# Nanobody swaps against a Halobaculum output domain protein

The surface covered by the binder combined helices rich in glutamate, strands bearing valine, isoleucine and leucine, and neighbouring loops. It belonged to the halobacterial output domain-containing protein from Halobaculum, and the sequence used may represent a single domain.

Target sequence: MSEAVWCGDTEPCVEIVSAVSEATGLPSTRLPPLQRSVDVDALEALVSGDASSSLRIEFEYAGVVVSVGRDGVIALDSVDE

Starting nanobody (VHH): QVQLQESGGGLVQPGGSLRLSCAASGFTSSIKTYGWFRQAPGKEREFVAASTASGRRTNYADSVKGRFTISTDNAKNTVYLQMNSLNSGDTAVYYCAAAKNYLFKPYLARLYDYWGQGTQVTVSS

Computed backbone of the complex, before any changes:
Amino acid sequence: MSEAVWCGDTEPCVEIVSAVSEATGLPSTRLPPLQRSVDVDALEALVSGDASSSLRIEFEYAGVVVSVGRDGVIALDSVDE
Amino acid sequence: QVQLQESGGGLVQPGGSLRLSCAASGFTSSIKTYGWFRQAPGKEREFVAASTASGRRTNYADSVKGRFTISTDNAKNTVYLQMNSLNSGDTAVYYCAAAKNYLFKPYLARLYDYWGQGTQVTVSS
Repeated sequence: MSEAVWCGDTEPCVEIVSAVSEATGLPSTRLPPLQRSVDVDALEALVSGDASSSLRIEFEYAGVVVSVGRDGVIALDSVDE
Repeated sequence: QVQLQESGGGLVQPGGSLRLSCAASGFTSSIKTYGWFRQAPGKEREFVAASTASGRRTNYADSVKGRFTISTDNAKNTVYLQMNSLNSGDTAVYYCAAAKNYLFKPYLARLYDYWGQGTQVTVSS
């Protein structure tokens, strides 16, 4: 997969790109690399593991506000204005 | 509000196949992820499979990988579980679940917002 840099068993990076692809209607091949918006290794390190935490990381990617929590949830919001 | 209704359970011989269906109704446009879970008597509820509503991402428990296939029909708001090569370890009540969020830990039952009432699958010789 030449367009993907993916991580671990649950692959939060793969799931983020997939969720944004669905929300925008663009195929993943038309999305920018996630690495342009966030340090992918750092993101995975922060949201992986079982630590009890309300940690959420928010960043803009491909015109969408992405919120990723340690709980396993990816939330998306529009960036209008 | 979303309602989920499973169907297709029953009695099957080892090596046989069944196809489960789960029809979603209500505010189905809010659903981002579907899941199938199962619970055998005296055991904890167990993750089986999950799919994004679009069907573009799927995940399977190791115990069913290669034998079960999850699929979706967005036009009918229905998710399916095709179960092949069934064995006695697959006997359980199977539950359909749906979440309003995309999930990167779809095996965690607590992340699912809506649950069906379950359908019994029994594999016996």

All structures and binding changes described here were computational predictions, not experimental observations. Residues were numbered sequentially along each chain, without an antibody numbering scheme. Each design made one swap in the baseline, the best design up to that point.

## Design 1: F to W at position 104

Swapping F to W at position 104, in the binder's CDR3 loop, was predicted to strengthen binding. Phenylalanine had nestled among target residues including P12, E15, V47 and I74. Tryptophan kept those neighbours, reached target E11 and hydrogen-bonded to the backbone of target G69. Its larger ring and indole NH probably explained the gain, although some hydrogen bonds elsewhere also changed. W104 entered the baseline.

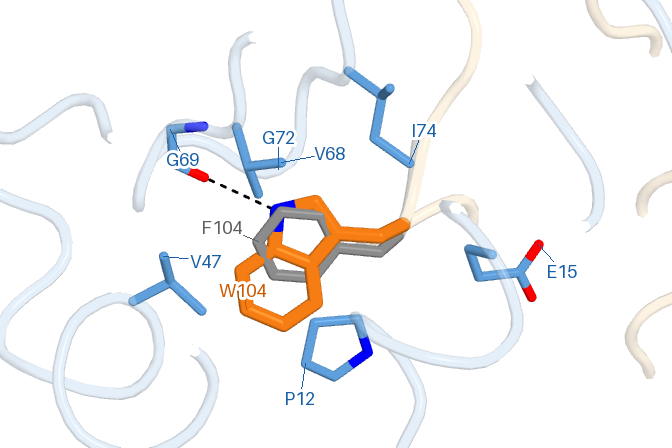
F to W at position 104 near target P12, E15, V47 and G69, with the old side chain gray, the new one orange and target residues blue. In every panel, a dashed line is a polar contact in that particular model; a bond that most other predictions lack is treated as absent in the text.

## Design 2: K to R at position 105

With K to R at position 105 in CDR3, the nanobody was predicted to bind more tightly. Lysine had contacted target G72 and the backbone of R70. Arginine did the same, added hydrogen bonds to the target backbone at S48 and G49, and rested against A51. Its guanidinium group can donate hydrogen bonds in several directions, which likely suited the carbonyls gathered here. R105 was carried forward.

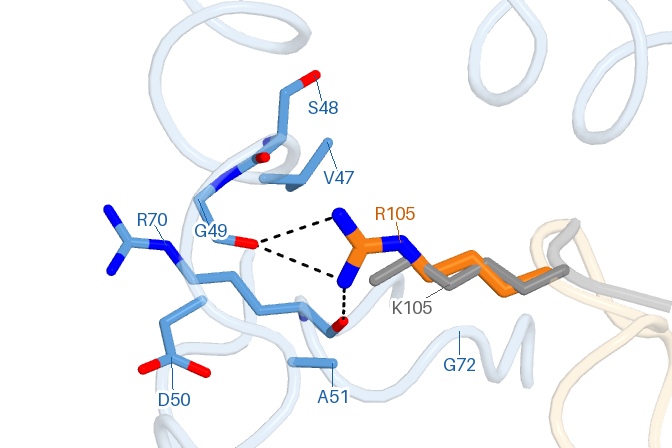
K to R at position 105, with target S48, G49, A51, R70 and G72.

## Design 3: Y to K at position 102

The swap of Y to K at position 102 in CDR3 was predicted to be severely damaging. Tyrosine had lain across target A19, E22 and L76 while its backbone paired with target I74. The variant could not be placed reliably, so its contacts were unknown. Loss of the ring bridging helix and strand was a plausible cause.

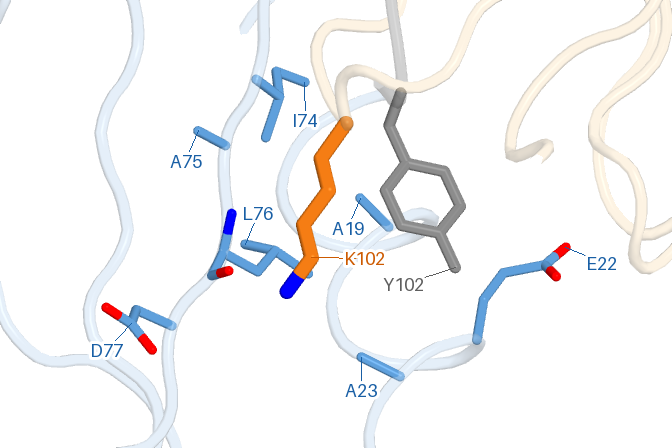
Y to K at position 102, laid onto the earlier design's pose beside target A19, E22, I74 and L76.

## Design 4: L to F at position 111

Changing L to F at position 111 in CDR3 was predicted to weaken binding greatly. Leucine had touched target D71 and G72, whereas phenylalanine met only D71. Binder R105 also lost target A51, and binder R56 lost its salt bridge to target E22. The rigid ring may have fitted poorly against this turn of the target. Leucine stayed.

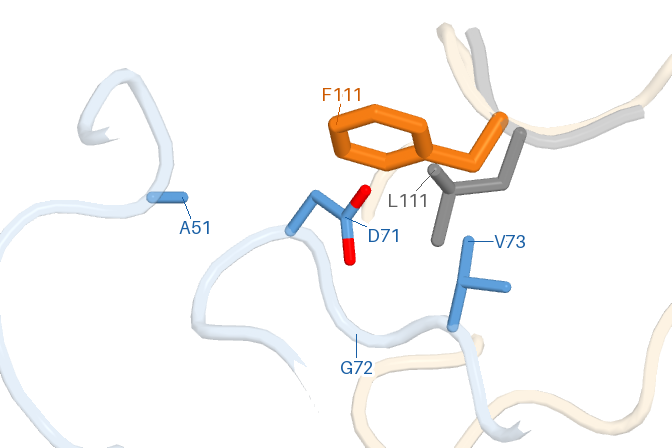
L to F at position 111, with target A51, D71, G72 and V73.

## Design 5: Y to F at position 102

The swap of Y to F at position 102 was predicted to be neutral. Phenylalanine preserved the contacts with target A19, E22 and L76 and the backbone bond to I74. Taken with the lysine result, this suggested that the ring mattered and the hydroxyl was dispensable. The baseline kept tyrosine.

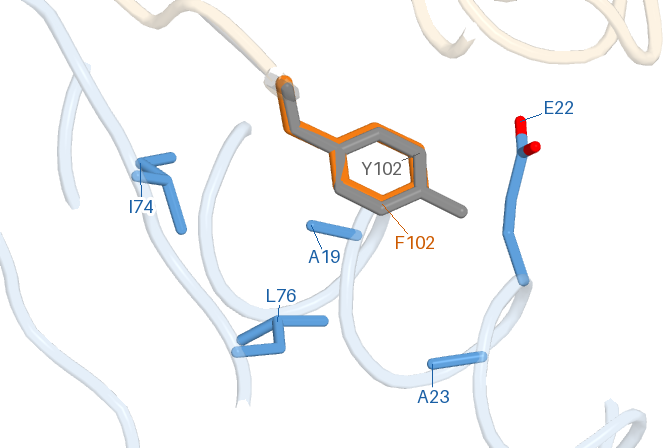
Y to F at position 102, beside target A19, E22, I74 and L76.

## Design 6: R to K at position 110

Exchanging R to K at position 110 in CDR3 was predicted to be tolerated. Arginine had hydrogen-bonded to the backbone of target A51, which lysine only grazed. That bond apparently contributed little, and the swap was not adopted.

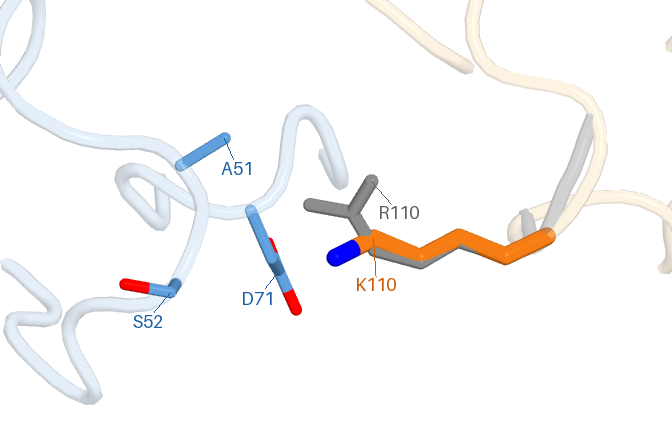
R to K at position 110, near target A51, S52 and D71.

## Design 7: R to Y at position 105

A design with R to Y at position 105 was predicted to bind far more weakly. Arginine had linked the target backbone at S48, G49 and R70. No dependable binding arrangement emerged for the variant, so the explanation remained tentative: a stiff, neutral ring probably could not reproduce that network.

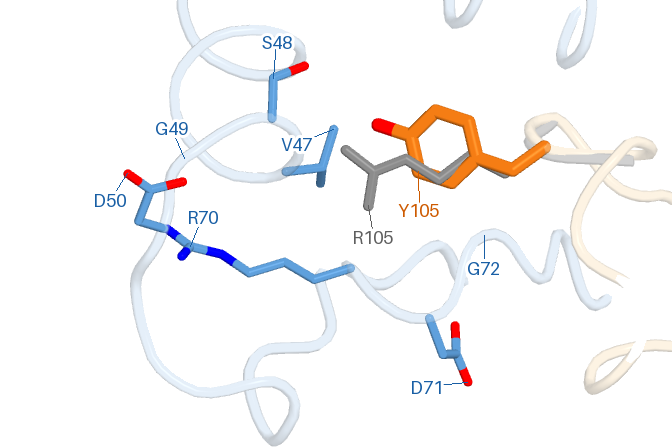
R to Y at position 105, with target S48, G49, R70 and G72.

## Design 8: W to F at position 104

Reverting W to F at position 104 was predicted to be deleterious. The smaller ring gave up target E11 and the hydrogen bond to the G69 backbone. Neighbouring contacts shifted too, with binder R105 trading target S48 for V47. The result agreed with design 1, and tryptophan remained.

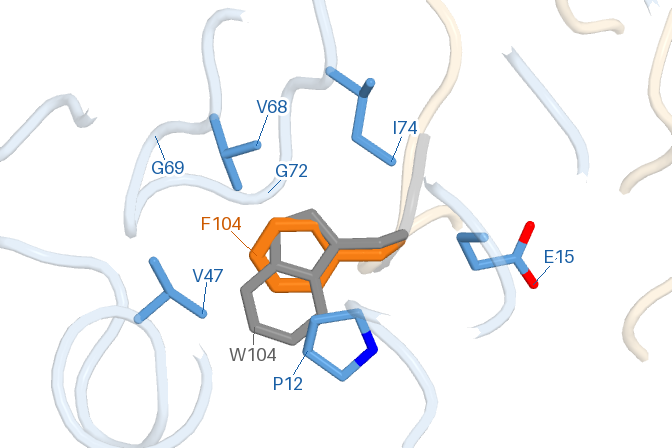
W to F at position 104, among target P12, E15, V47, G69 and I74.

## Design 9: R to N at position 56

In the binder's CDR2 loop, R to N at position 56 was predicted to leave binding about the same. Arginine's salt bridge with target E22 gave way to hydrogen bonds with target S18, while binder S54 gained contacts with E22. These changes may have balanced out. The baseline retained arginine.

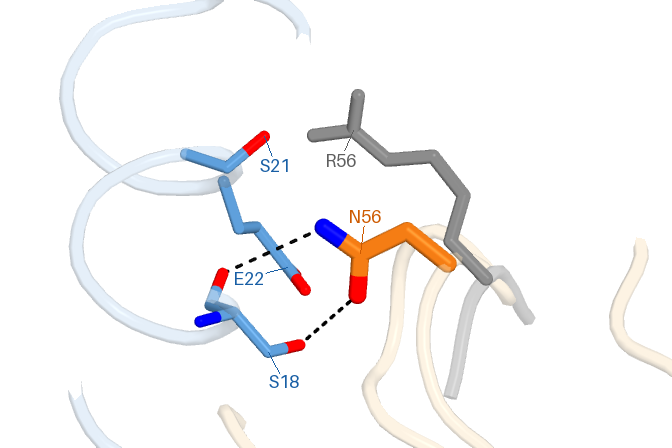
R to N at position 56, beside target S18, S21 and E22.

## Design 10: R to T at position 105

Swapping R to T at position 105 was predicted to weaken binding sharply. Threonine still leaned on target G72, but it lost target A51 and all the hydrogen bonds arginine had made. It was presumably too short to span this part of the site, and it lacked the positive charge.

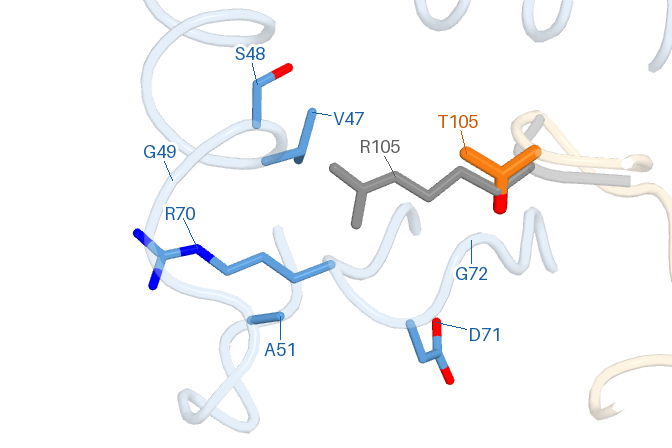
R to T at position 105, with target S48, G49, A51, R70 and G72.

## Design 11: N to D at position 101

The swap of N to D at position 101 in CDR3 was predicted to be neutral. The two similarly shaped residues both sat against target V73, and the added negative charge had no evident cost there. The baseline was unchanged.

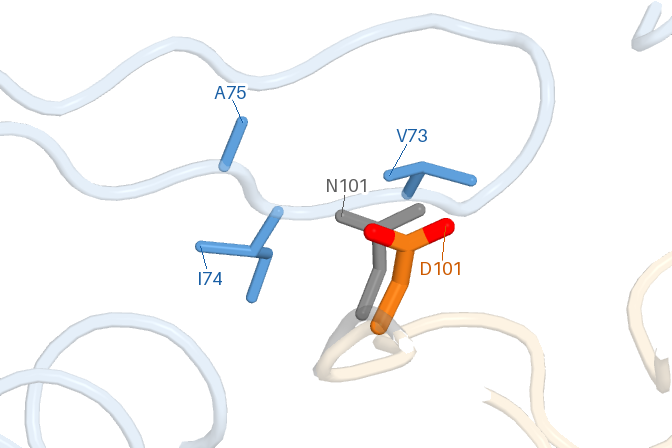
N to D at position 101, near target V73, I74 and A75.

## Design 12: R to T at position 56

With R to T at position 56, the nanobody was predicted to bind about as tightly as the baseline. Threonine replaced the salt bridge to target E22 with a hydrogen bond. As with asparagine, a small polar residue seemed sufficient, but it was not carried forward.

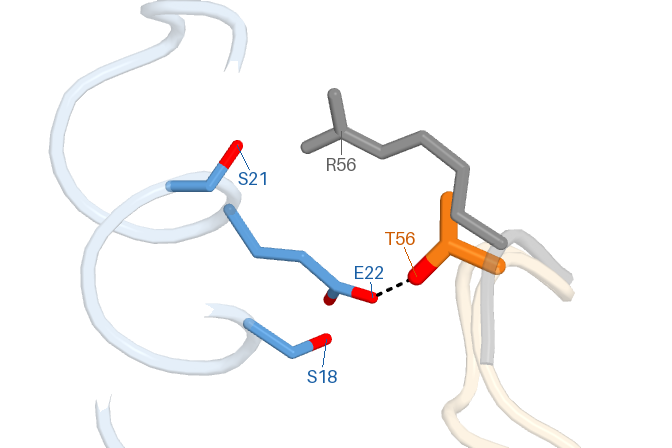
R to T at position 56, with target S18, S21 and E22.

## Design 13: N to G at position 101

Changing N to G at position 101 was predicted to be tolerated. Glycine lost target V73 and formed no lasting contact in its place, which suggested that this side chain added little to the interface. Asparagine stayed.

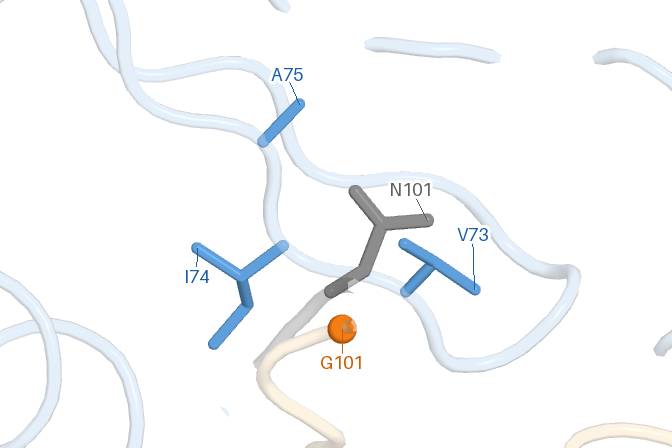
N to G at position 101, beside target V73, I74 and A75.

## Design 14: R to H at position 105

The swap of R to H at position 105 was predicted to be strongly deleterious. Histidine held on to target G72, including the bond between backbones, but no longer engaged S48, G49, A51 or R70. Backbone pairing thus appeared insufficient without the reach of a long, positively charged side chain.

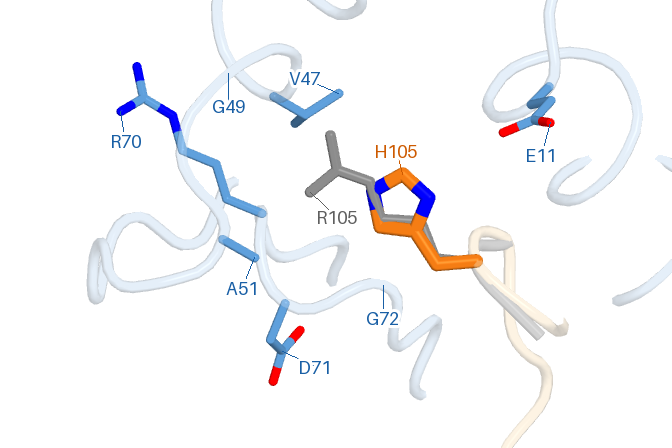
R to H at position 105, near target G49, A51, R70 and G72.

## Design 15: P to Y at position 106

Swapping P to Y at position 106 in CDR3 was predicted to be advantageous. Proline had made no consistent contact with the target. Tyrosine lay against target E11 and E15 and hydrogen-bonded to E11. Nearby, binder R105 gained a bond to the backbone of target V47, while binder W104 lost target V68. Tyrosine likely suited this helix because its ring can cover the carbon stems of glutamates while its hydroxyl donates to a carboxylate. Y106 joined W104 and R105 in the baseline.

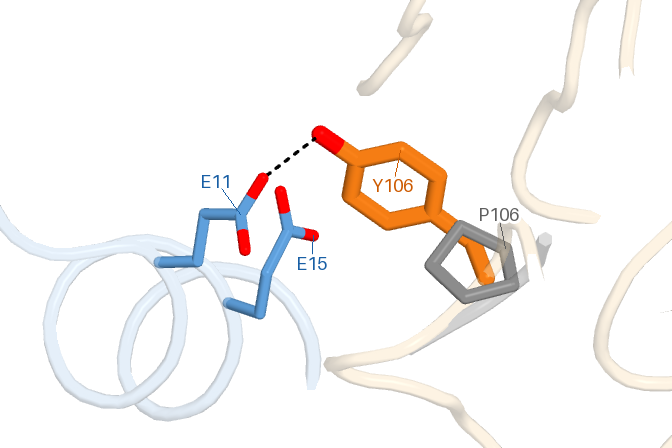
P to Y at position 106, with target E11 and E15.

## Design 16: W to F at position 104

In the baseline containing Y106, W to F at position 104 was again predicted to weaken binding. Contact with target E11 and the hydrogen bond to G69 disappeared, as did the bond from binder R105 to target S48. The new tyrosine evidently did not make tryptophan redundant.

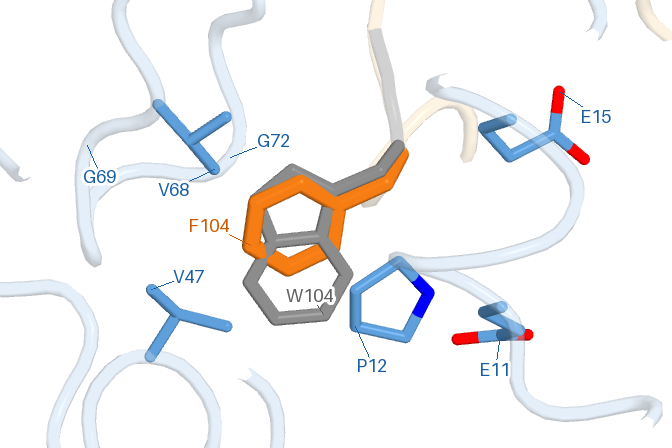
W to F at position 104, among target E11, P12, E15, V47 and G69.

## Design 17: Y to D at position 106

With Y to D at position 106, the design was predicted to bind much more weakly. Aspartate lost target E11 and E15 and found no stable partner. In CDR2, binder R56 lost its bonds to target S21 and E22, and binder N59 its bond to target E15. Repulsion from the glutamates probably compounded the loss of the ring. Tyrosine remained.

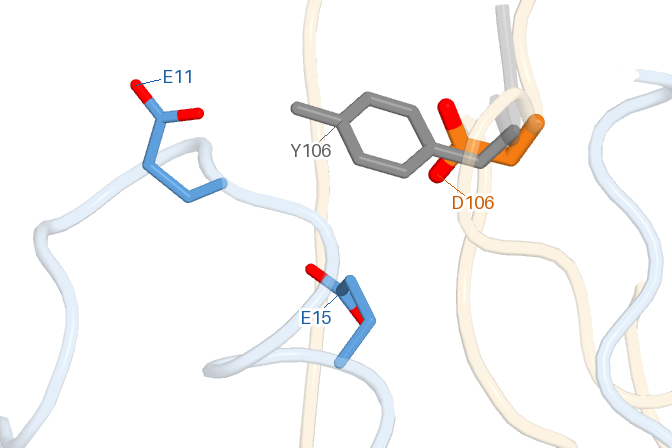
Y to D at position 106, beside target E11 and E15.

## Design 18: R to F at position 57

The swap of R to F at position 57 in CDR2 was predicted to be neutral. Arginine had touched target S18 and formed a salt bridge with E15, whereas phenylalanine settled against S18 and S21. The new packing may have offset the lost charge pair. The swap was not kept.

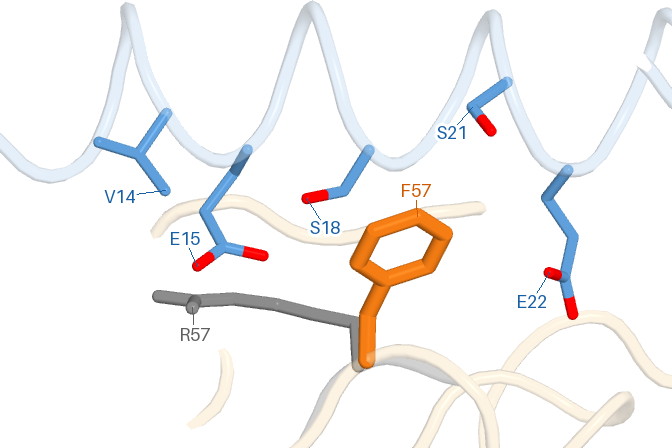
R to F at position 57, near target E15, S18 and S21.

## Design 19: Y to F at position 102

Repeated with Y106 present, Y to F at position 102 was predicted to be tolerated. Contacts with target A19, E22, I74 and L76 were unchanged, again pointing to the ring as the useful feature. The baseline kept Y102.

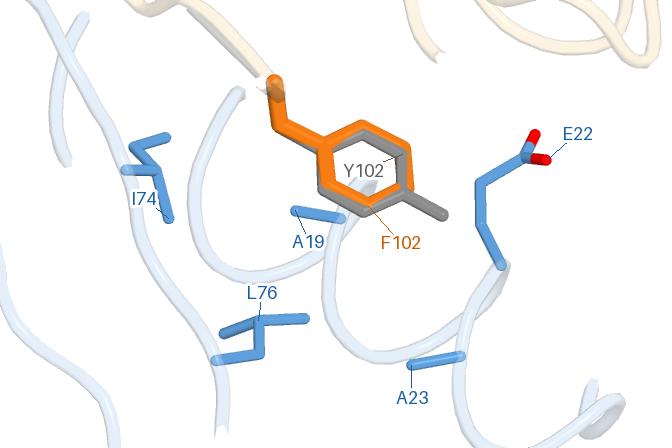
Y to F at position 102, with target A19, E22, I74 and L76.

## The resulting design

The best design carried F to W at position 104, K to R at position 105 and P to Y at position 106. It was predicted to bind far more tightly than the starting nanobody, and its interface was modelled with confidence.

Final sequence: QVQLQESGGGLVQPGGSLRLSCAASGFTSSIKTYGWFRQAPGKEREFVAASTASGRRTNYADSVKGRFTISTDNAKNTVYLQMNSLNSGDTAVYYCAAAKNYLWRYYLARLYDYWGQGTQVTVSS

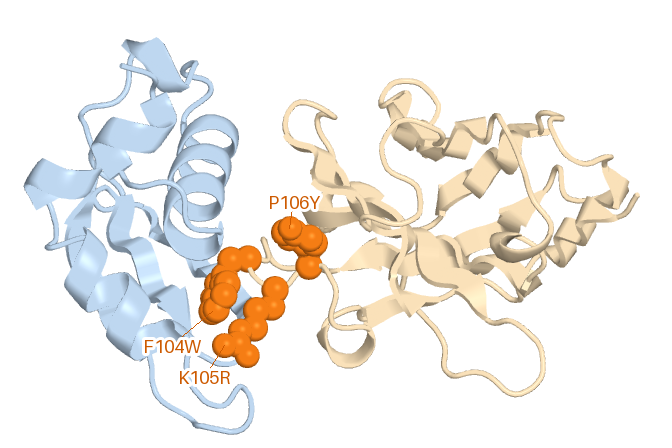
The whole final complex, with the target pale blue, the binder pale orange and side chains that differ from the start as orange spheres.

## What this target wanted from a binder

The predictions favored an interface carried by CDR3, with the backbone of that loop bonded to target G72 and I74. Binder position 102 called for an aromatic ring, either tyrosine or phenylalanine. Tryptophan was preferred at 104, where it offered broad packing and a hydrogen bond donor. Arginine did best at 105, reaching the target backbone from V47 to G49 and at R70. Tyrosine at 106 complemented target E11 and E15, and leucine suited 111.

Binder positions 56, 57, 101 and 110 accepted the swaps tried with little predicted change, even when a salt bridge was lost. The predictions argued against lysine at 102, the smaller ring at 104, short or aromatic side chains at 105, phenylalanine at 111, and aspartate at 106, facing the target's glutamates.